# Swaps in a minibinder against a DUF6950 domain-containing protein

The target was a DUF6950 domain-containing protein.

Target sequence: MRHRDWTTRLNDVIKAAQGRPFSWGEFDCCLFAADCSNAVCGVDPAEQYRGSYKTEAGAKRALKRRHGSLEAAWDACFARVAVPFIQRGDVVMYEAPAGRSMAVFWAGDYWATTDDGVARVVCEPLSAWRVE

Starting binder: QRRRRESLDELERRDREFERELRRILRLAMRAGPGSKAYYREEFLRLRRQFASSPALRQQVDDVIKYLFN

In silico complex, binder last:
């Protein structure tokens, strides 16, 4: 179930994230999306991952070991939604230049970590999850 | 014109309005059957034009049109 004030909580997370530097295991594309999910409904798909890796390779090994894939980690927490039915607060997977990444749909845009911090991205969602 | 730049709160209000309208049109289109395809396709295109400044919202309309009308 989403929190009663999930819109305020998600908005605050995105505002705060715009000033955060990227750091594997502390604040990266998957951790940002999980922060948004936690704000919306109190479920953190990344709970067991936080602080457990310090590099991209470490992140990939942790995903492989624990859930097998990024999709599987999100499947463990939420139901899939078909792309036409993505809603505010839902999370998507897309192909970023550096590989598969996560974004949140909010305020008429997709938001994700980028080289310049958290920003609006233009993306073609490959998979989507109903965050609730 | 907006004061300085739209706040995230104002952008969210606009997105909430879009989402409500998209769902309303979609619900009606799914009930109406194939004889009304052209009418509802034009309704989605009208919505798309209303929110044309947002690439993500335009894409959402395009995805819905593709889903319904191939």
């Amino acid at each position: 179930m989403r929190h009663r004030d999930w819109t305020t909580r998600l908005n605050d997370v995105i505002k705060a994230a715009q000033g955060r530097p990227f750091s594997w295991g502390e604040f990266d594309c998957c951790l940002f999306a999980a922060d948004c999910s936690n704000a919306v409904c109190g479920v953190d798909p990344a709970e067991q991952y936080r602080g457990s890796y310090k590099t991209e390779a470490g992140a990939k090994r942790a995903l492989k070991r624990r859930h097998g894939s990024l999709e599987a980690a999100w499947d463990a927490c939420f139901a899939r939604v078909a792309v036409p039915f993505i809603q505010r607060g839902d999370v998507v997977m897309y192909e970023a230049p550096a590989g598969r990444s996560m974004a949140v749909f909010w305020a008429g845009d997709y938001w994700a970590t980028t080289d310049d911090g958290v920003a609006r991205v233009v993306c073609e969602p490959l998979s989507a999850w109903r965050v609730e | 014109q907006r004061r300085r730049r739209e706040s995230l709160d104002e952008l969210e209000r606009r997105d909430r309005e879009f989402e409500r309208e998209l769902r309303r049109i979609l619900r009606l289109a799914m009930r109406a059957g194939p004889g009304s395809k052209a009418y509802y396709r034009e309704e989605f295109l009208r919505l798309r034009r209303q929110f044309a400044s947002s690439p993500a919202l335009r894409q959402q309309v395009d995805d819905v049109i593709k889903y319904l009308f191939n």

All structures and binding outcomes here were predicted from computed complexes, and none was measured.

## Trial 1: Glu19Gln

Binder Glu19, in helix 1, rested against target Gln87 and held target Arg88 through a salt bridge and a backbone hydrogen bond. Glu19Gln was predicted to hurt binding, so the starting binder remained the working design. Glutamine merely touched Arg88, suggesting that the negative charge mattered.

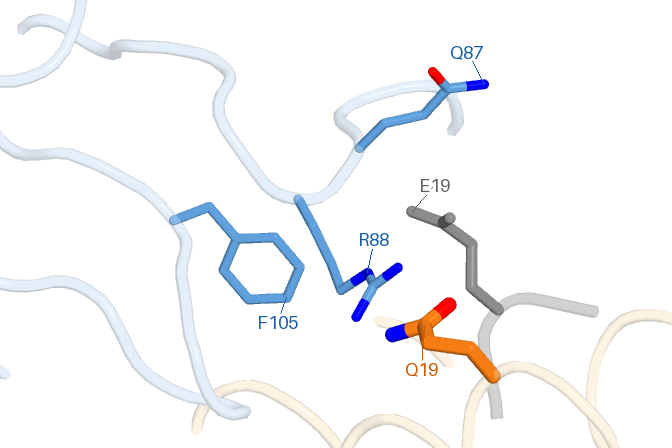
Glu19Gln with target Gln87, Arg88 and Phe105, showing the old side chain in gray, the new in orange and target residues in blue. These views use one predicted model apiece and draw its polar contacts as dashes; the text follows the consensus of the predictions, so the two can differ.

## Trial 2: Ala56Leu

Binder Ala56, in helix 3, lay against target Tyr110. Ala56Leu severely compromised the predicted affinity. The variant could not be placed reliably on the target, perhaps because leucine needed more room than the site offered.

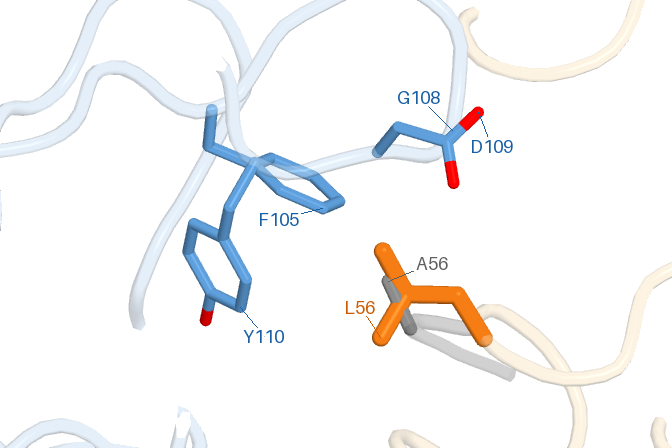
Ala56Leu with target Phe105, Gly108, Asp109 and Tyr110.

## Trial 3: Leu8Glu, Gln60Tyr, Val64Asp

Binder Leu8, in helix 1, nestled among target Asn11, Lys15, Trp106, Ala107 and Trp111. In helix 3, Gln60 hydrogen-bonded to the backbone of target Ile86, and Val64 touched target Pro84. The modelled variant bound far less favorably than the working design. Its placement was uncertain. Putting charges at two hydrophobic contacts was plausibly costly, though no swap was isolated.

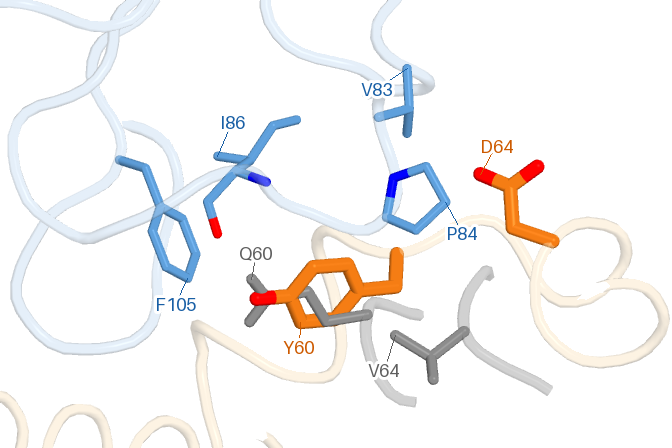
Gln60Tyr and Val64Asp, laid onto the earlier pose, with target Val83, Pro84, Ile86 and Phe105.

## Trial 4: Leu8Phe, Arg16Pro, Asp63Phe

Binder Leu8 met the target tryptophans, Arg16 in helix 1 lay against the likewise positive target Arg88, and Asp63 in helix 3 touched target Pro84. This combination was expected to bind much worse than the working design. No dependable complex emerged. Proline tends to break helices, but the three effects could not be separated.

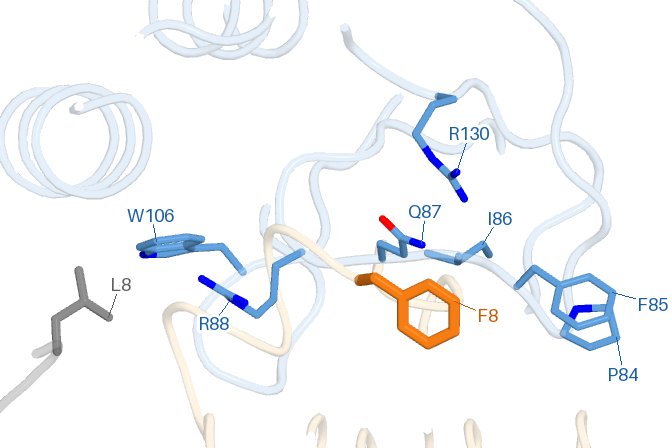
Leu8Phe, laid onto the earlier pose, with target residues including Pro84, Arg88 and Trp106.

## Trial 5: Leu8Phe

Leu8Phe alone replaced the leucine beside target Trp106 and Trp111. The variant was dropped for weaker predicted binding. Its contacts were unresolved, but a rigid ring may have fitted this patch less well than leucine. The steeper loss in trial 4 suggested further harm from the accompanying swaps.

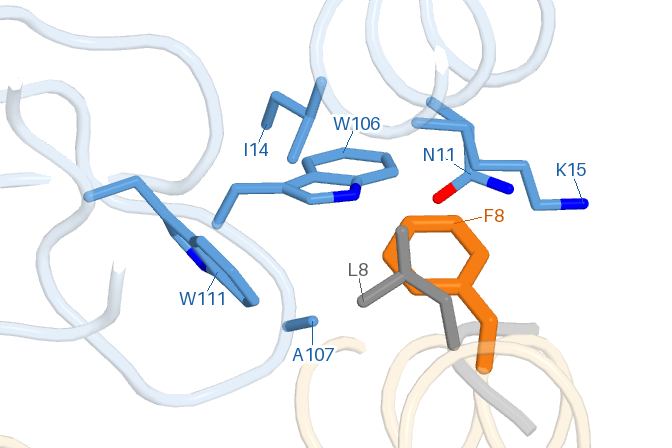
Leu8Phe, laid onto the earlier pose, with target residues including Asn11, Lys15, Trp106 and Trp111.

## Trial 6: Glu12Asp, Arg23Leu, Tyr67Leu

In binder helix 1, Glu12 formed a salt bridge with target Arg88 and touched Trp106 and Ala107, while binder Arg23 hydrogen-bonded to target Gln87. Tyr67, in helix 3, covered target Pro84 and Phe85. The set greatly underperformed the working design in prediction. It had no clear binding position. The shorter acid may have fallen short of Arg88, and leucine could not supply Arg23's hydrogen bond.

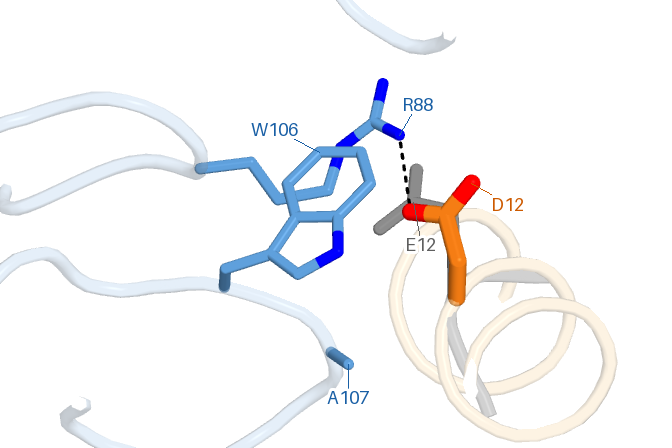
Glu12Asp with target Arg88, Trp106 and Ala107.

## Trial 7: Glu19Lys, Ala56Val, Asp63Asn

Binder Glu19 paired with target Arg88, while Ala56 and Asp63 touched target Tyr110 and Pro84, respectively. Together, the swaps seemed to hurt modelled binding badly. No trustworthy arrangement was found. Repulsion between lysine and Arg88 was one possible cause, and crowding by valine another.

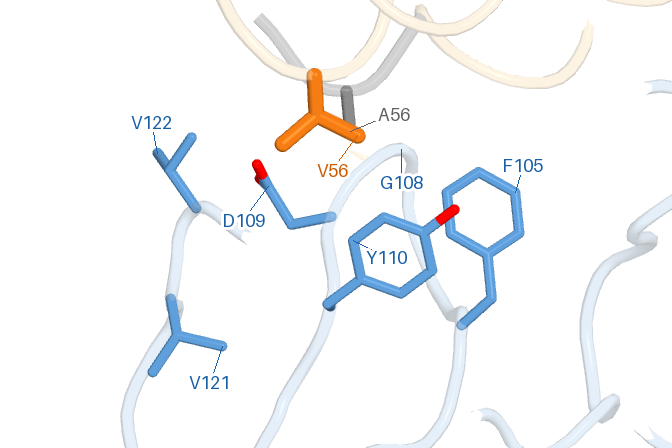
Ala56Val with target residues including Gly108, Asp109 and Tyr110.

## Trial 8: Leu26Ile

Binder Leu26, in helix 1, leaned on target Phe85. Introducing Leu26Ile lowered the computed affinity. The new contacts were uncertain. Isoleucine branches closer to the backbone, which may have suited the helix or the neighboring ring less well.

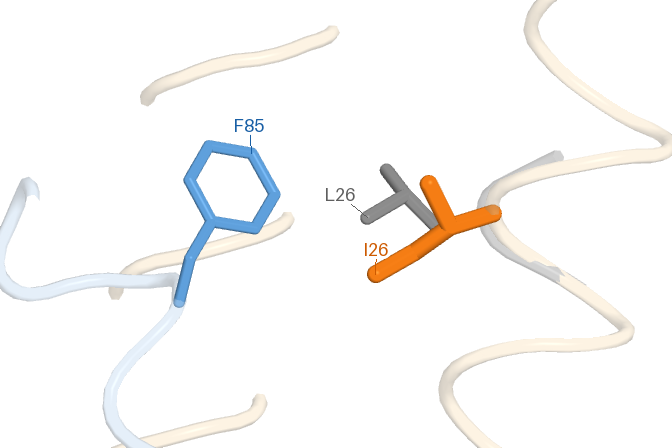
Leu26Ile with target Phe85.

## Trial 9: Glu19Arg, Leu57Tyr, Tyr67Leu

Binder Glu19 paired with target Arg88, Leu57 in helix 3 contacted target Phe105 and Gly108, and Tyr67 covered target Pro84 and Phe85. In the computed complex, the variant bound less favorably than the working design.

The binder shifted, bringing its Leu11 against target Trp111 and Arg120. Binder Arg19 faced the like charge of Arg88, Tyr57 kept only Gly108, and Leu67 made no lasting contact. Charge reversal and lost packing probably shared the cost.

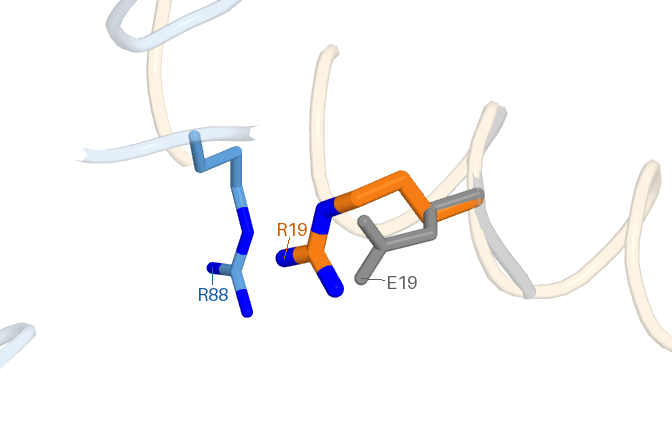
Glu19Arg with target Arg88, the old binder laid onto the new pose.

## Trial 10: Arg5Glu, Glu12Ile, Gln60Ser

Binder Arg5, in a loop, had no consistent partner. Glu12 paired with target Arg88, and Gln60 bonded to the backbone of target Ile86. Relative to the working design, the variant was predicted to bind worse. Ile12 touched only target Thr7, while Glu5 and Ser60 had no stable contacts. Losing the salt bridge and hydrogen bond likely outweighed contacts gained elsewhere.

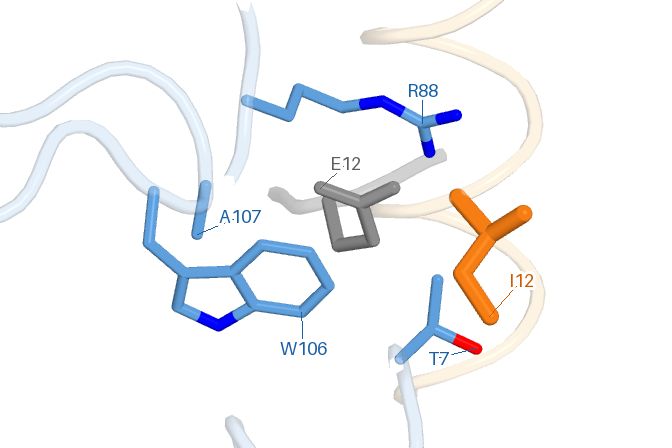
Glu12Ile with target Thr7, Arg88, Trp106 and Ala107.

## Trial 11: Glu12Tyr

Binder Glu12 lay against target Arg88, Trp106 and Ala107. Glu12Tyr was set aside, with much weaker predicted binding. No reliable complex resulted, plausibly because a bulky neutral ring could not replace an acid beside Arg88.

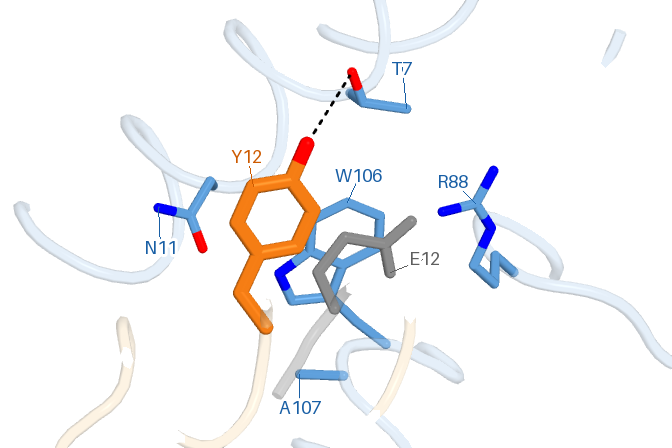
Glu12Tyr with target Thr7, Asn11, Arg88, Trp106 and Ala107.

## Trial 12: Asp15Leu

Binder Asp15, in helix 1, touched target Arg88 and hydrogen-bonded to the target backbone at Ala107 and Gly108. In prediction, Asp15Leu fell far short of the working design. Its position was unresolved, and leucine may have been too bulky so close to the target loop.

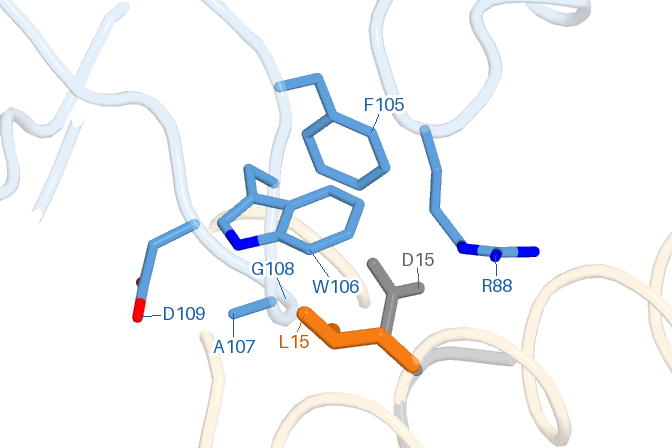
Asp15Leu, laid onto the earlier pose, with target residues including Arg88, Ala107 and Gly108.

## Trial 13: Met30Arg

Binder Met30, in helix 1, made no persistent target contact. Met30Arg appeared to help modelled binding and entered the working design. Arginine only grazed target Phe85, so the contacts did not explain the gain.

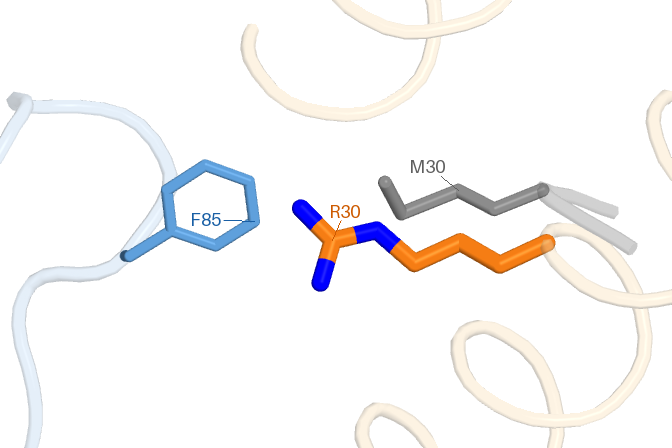
Met30Arg with target Phe85.

## Trial 14: Tyr67Ala

Binder Tyr67 lay across target Pro84 and Phe85. Tyr67Ala improved the predicted affinity and was carried forward with Met30Arg. Alanine still touched Phe85, which binder Val64 now reached too. Removing the large ring may have let helix 3 settle better against this loop.

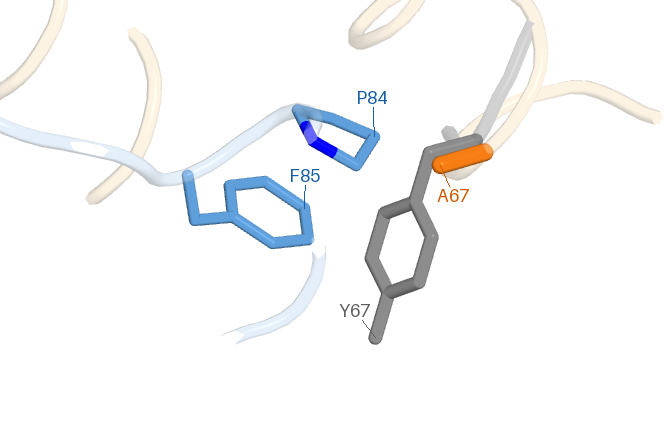
Tyr67Ala with target Pro84 and Phe85.

## Trial 15: Arg3Phe, Asp15Ala, Asp63Tyr

Binder Arg3, in a loop, had no regular partner. Asp15 bonded to the target backbone at Ala107 and Gly108, and Asp63 touched target Pro84. The modelled variant bound more favorably than the working design, and all three swaps were kept.

Tyr63 spread over target Val83, Pro84 and Pro125 and hydrogen-bonded to Glu124, while binder Gln59 gained a bond to the backbone of target Cys123. Phe3 made no lasting contact. Ala15 gave up aspartate's hydrogen bonds but still touched Ala107, consistent with size having been leucine's problem. Tyrosine's broader contact offered a plausible explanation for the gain, but no swap was tested alone.

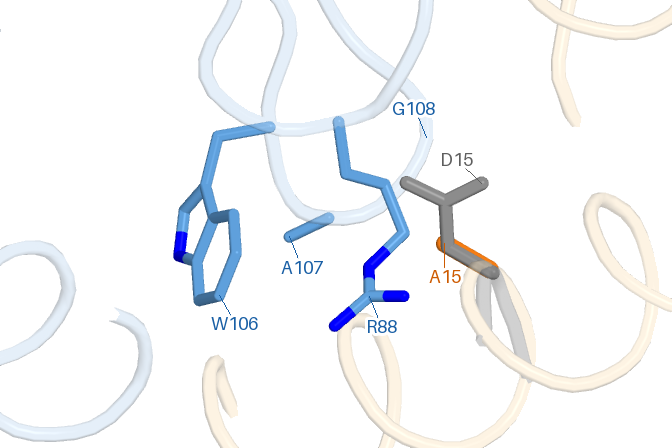
Asp15Ala with target Arg88, Trp106, Ala107 and Gly108.

## Trial 16: Glu19Gln

In the updated working design, Glu19 still touched target Gln87 and paired with Arg88. Here Glu19Gln was expected to bind much worse. Glutamine preserved the packing and backbone hydrogen bond but lost the salt bridge, again pointing to the charge.

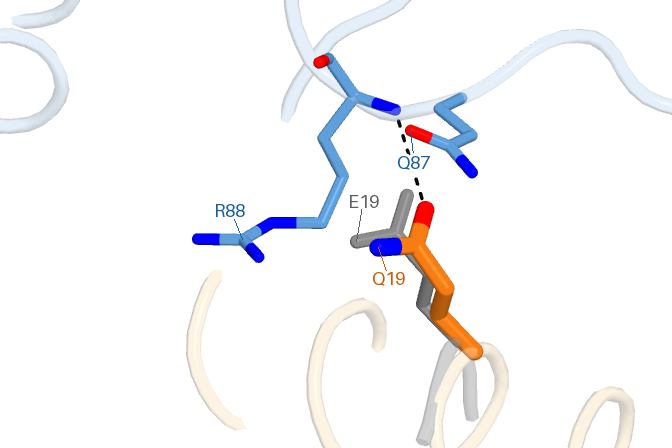
Glu19Gln with target Gln87 and Arg88.

## Trial 17: Arg16Glu

Binder Arg16 sat against target Arg88, placing two positive charges together. Arg16Glu brought about the same predicted binding and was not adopted. Glutamate touched Arg88 without forming a salt bridge. Perhaps binder Glu12 and Glu19 already satisfied that charge.

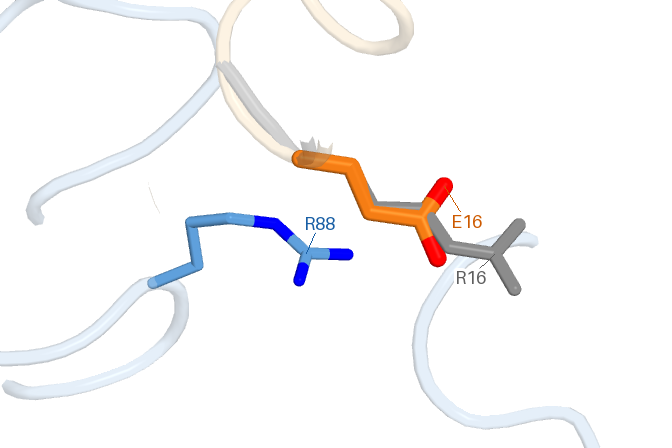
Arg16Glu with target Arg88.

## Trial 18: Ala56Asn

Binder Ala56 now rested on target Asp109 and Tyr110. Ala56Asn underperformed the working design in prediction and was dropped. Asparagine added hydrogen bonds to Asp109 and the backbone of target Val121, but binder Leu11 and Glu19 lost contact with target Ala107 and Gln87, respectively. As with leucine, a larger side chain may have disturbed the binder's seating.

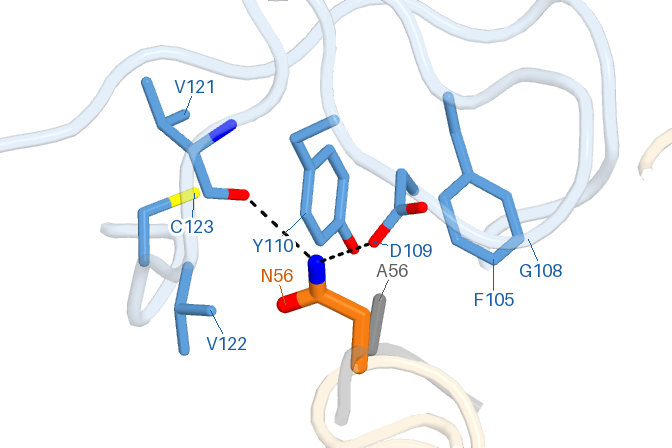
Ala56Asn with target residues including Asp109, Tyr110 and Val121.

## The final design and what the target favored

The best design came from trial 15 and carried Arg3Phe, Asp15Ala, Met30Arg, Asp63Tyr and Tyr67Ala. It was predicted to bind far better than the starting binder, with a confidently modelled interface.

Final binder: QRFRRESLDELERRAREFERELRRILRLARRAGPGSKAYYREEFLRLRRQFASSPALRQQVDYVIKALFN

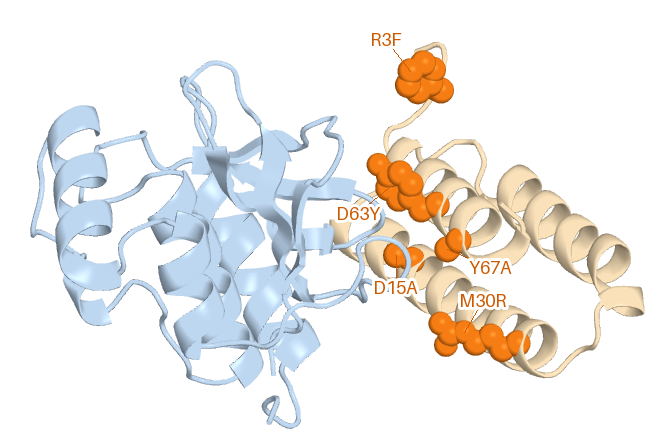
The final complex, with the target pale blue, the binder pale orange and side chains changed from the start as orange spheres.

In binder helix 1, the predictions favored glutamates at 12 and 19, both paired with target Arg88. They also favored leucine at 8 beside target Trp111, leucine at 26 against target Phe85, and a small residue at 15 against target Ala107. Arginine at 30 helped for unclear reasons, while position 16 accepted either charge.

In helix 3, they favored alanine at 56 against target Asp109 and Tyr110, and alanine over tyrosine at 67. The best design also had Leu57 on target Phe105, with Tyr63 and Val64 covering the hydrophobic patch around target Pro84, although these positions were only changed in combinations.

The predictions argued against removing either glutamate's charge, adding bulk at 15 or 56, or reshaping the leucines at 8 and 26. Extra hydrogen bonds alone did not ensure better predicted binding.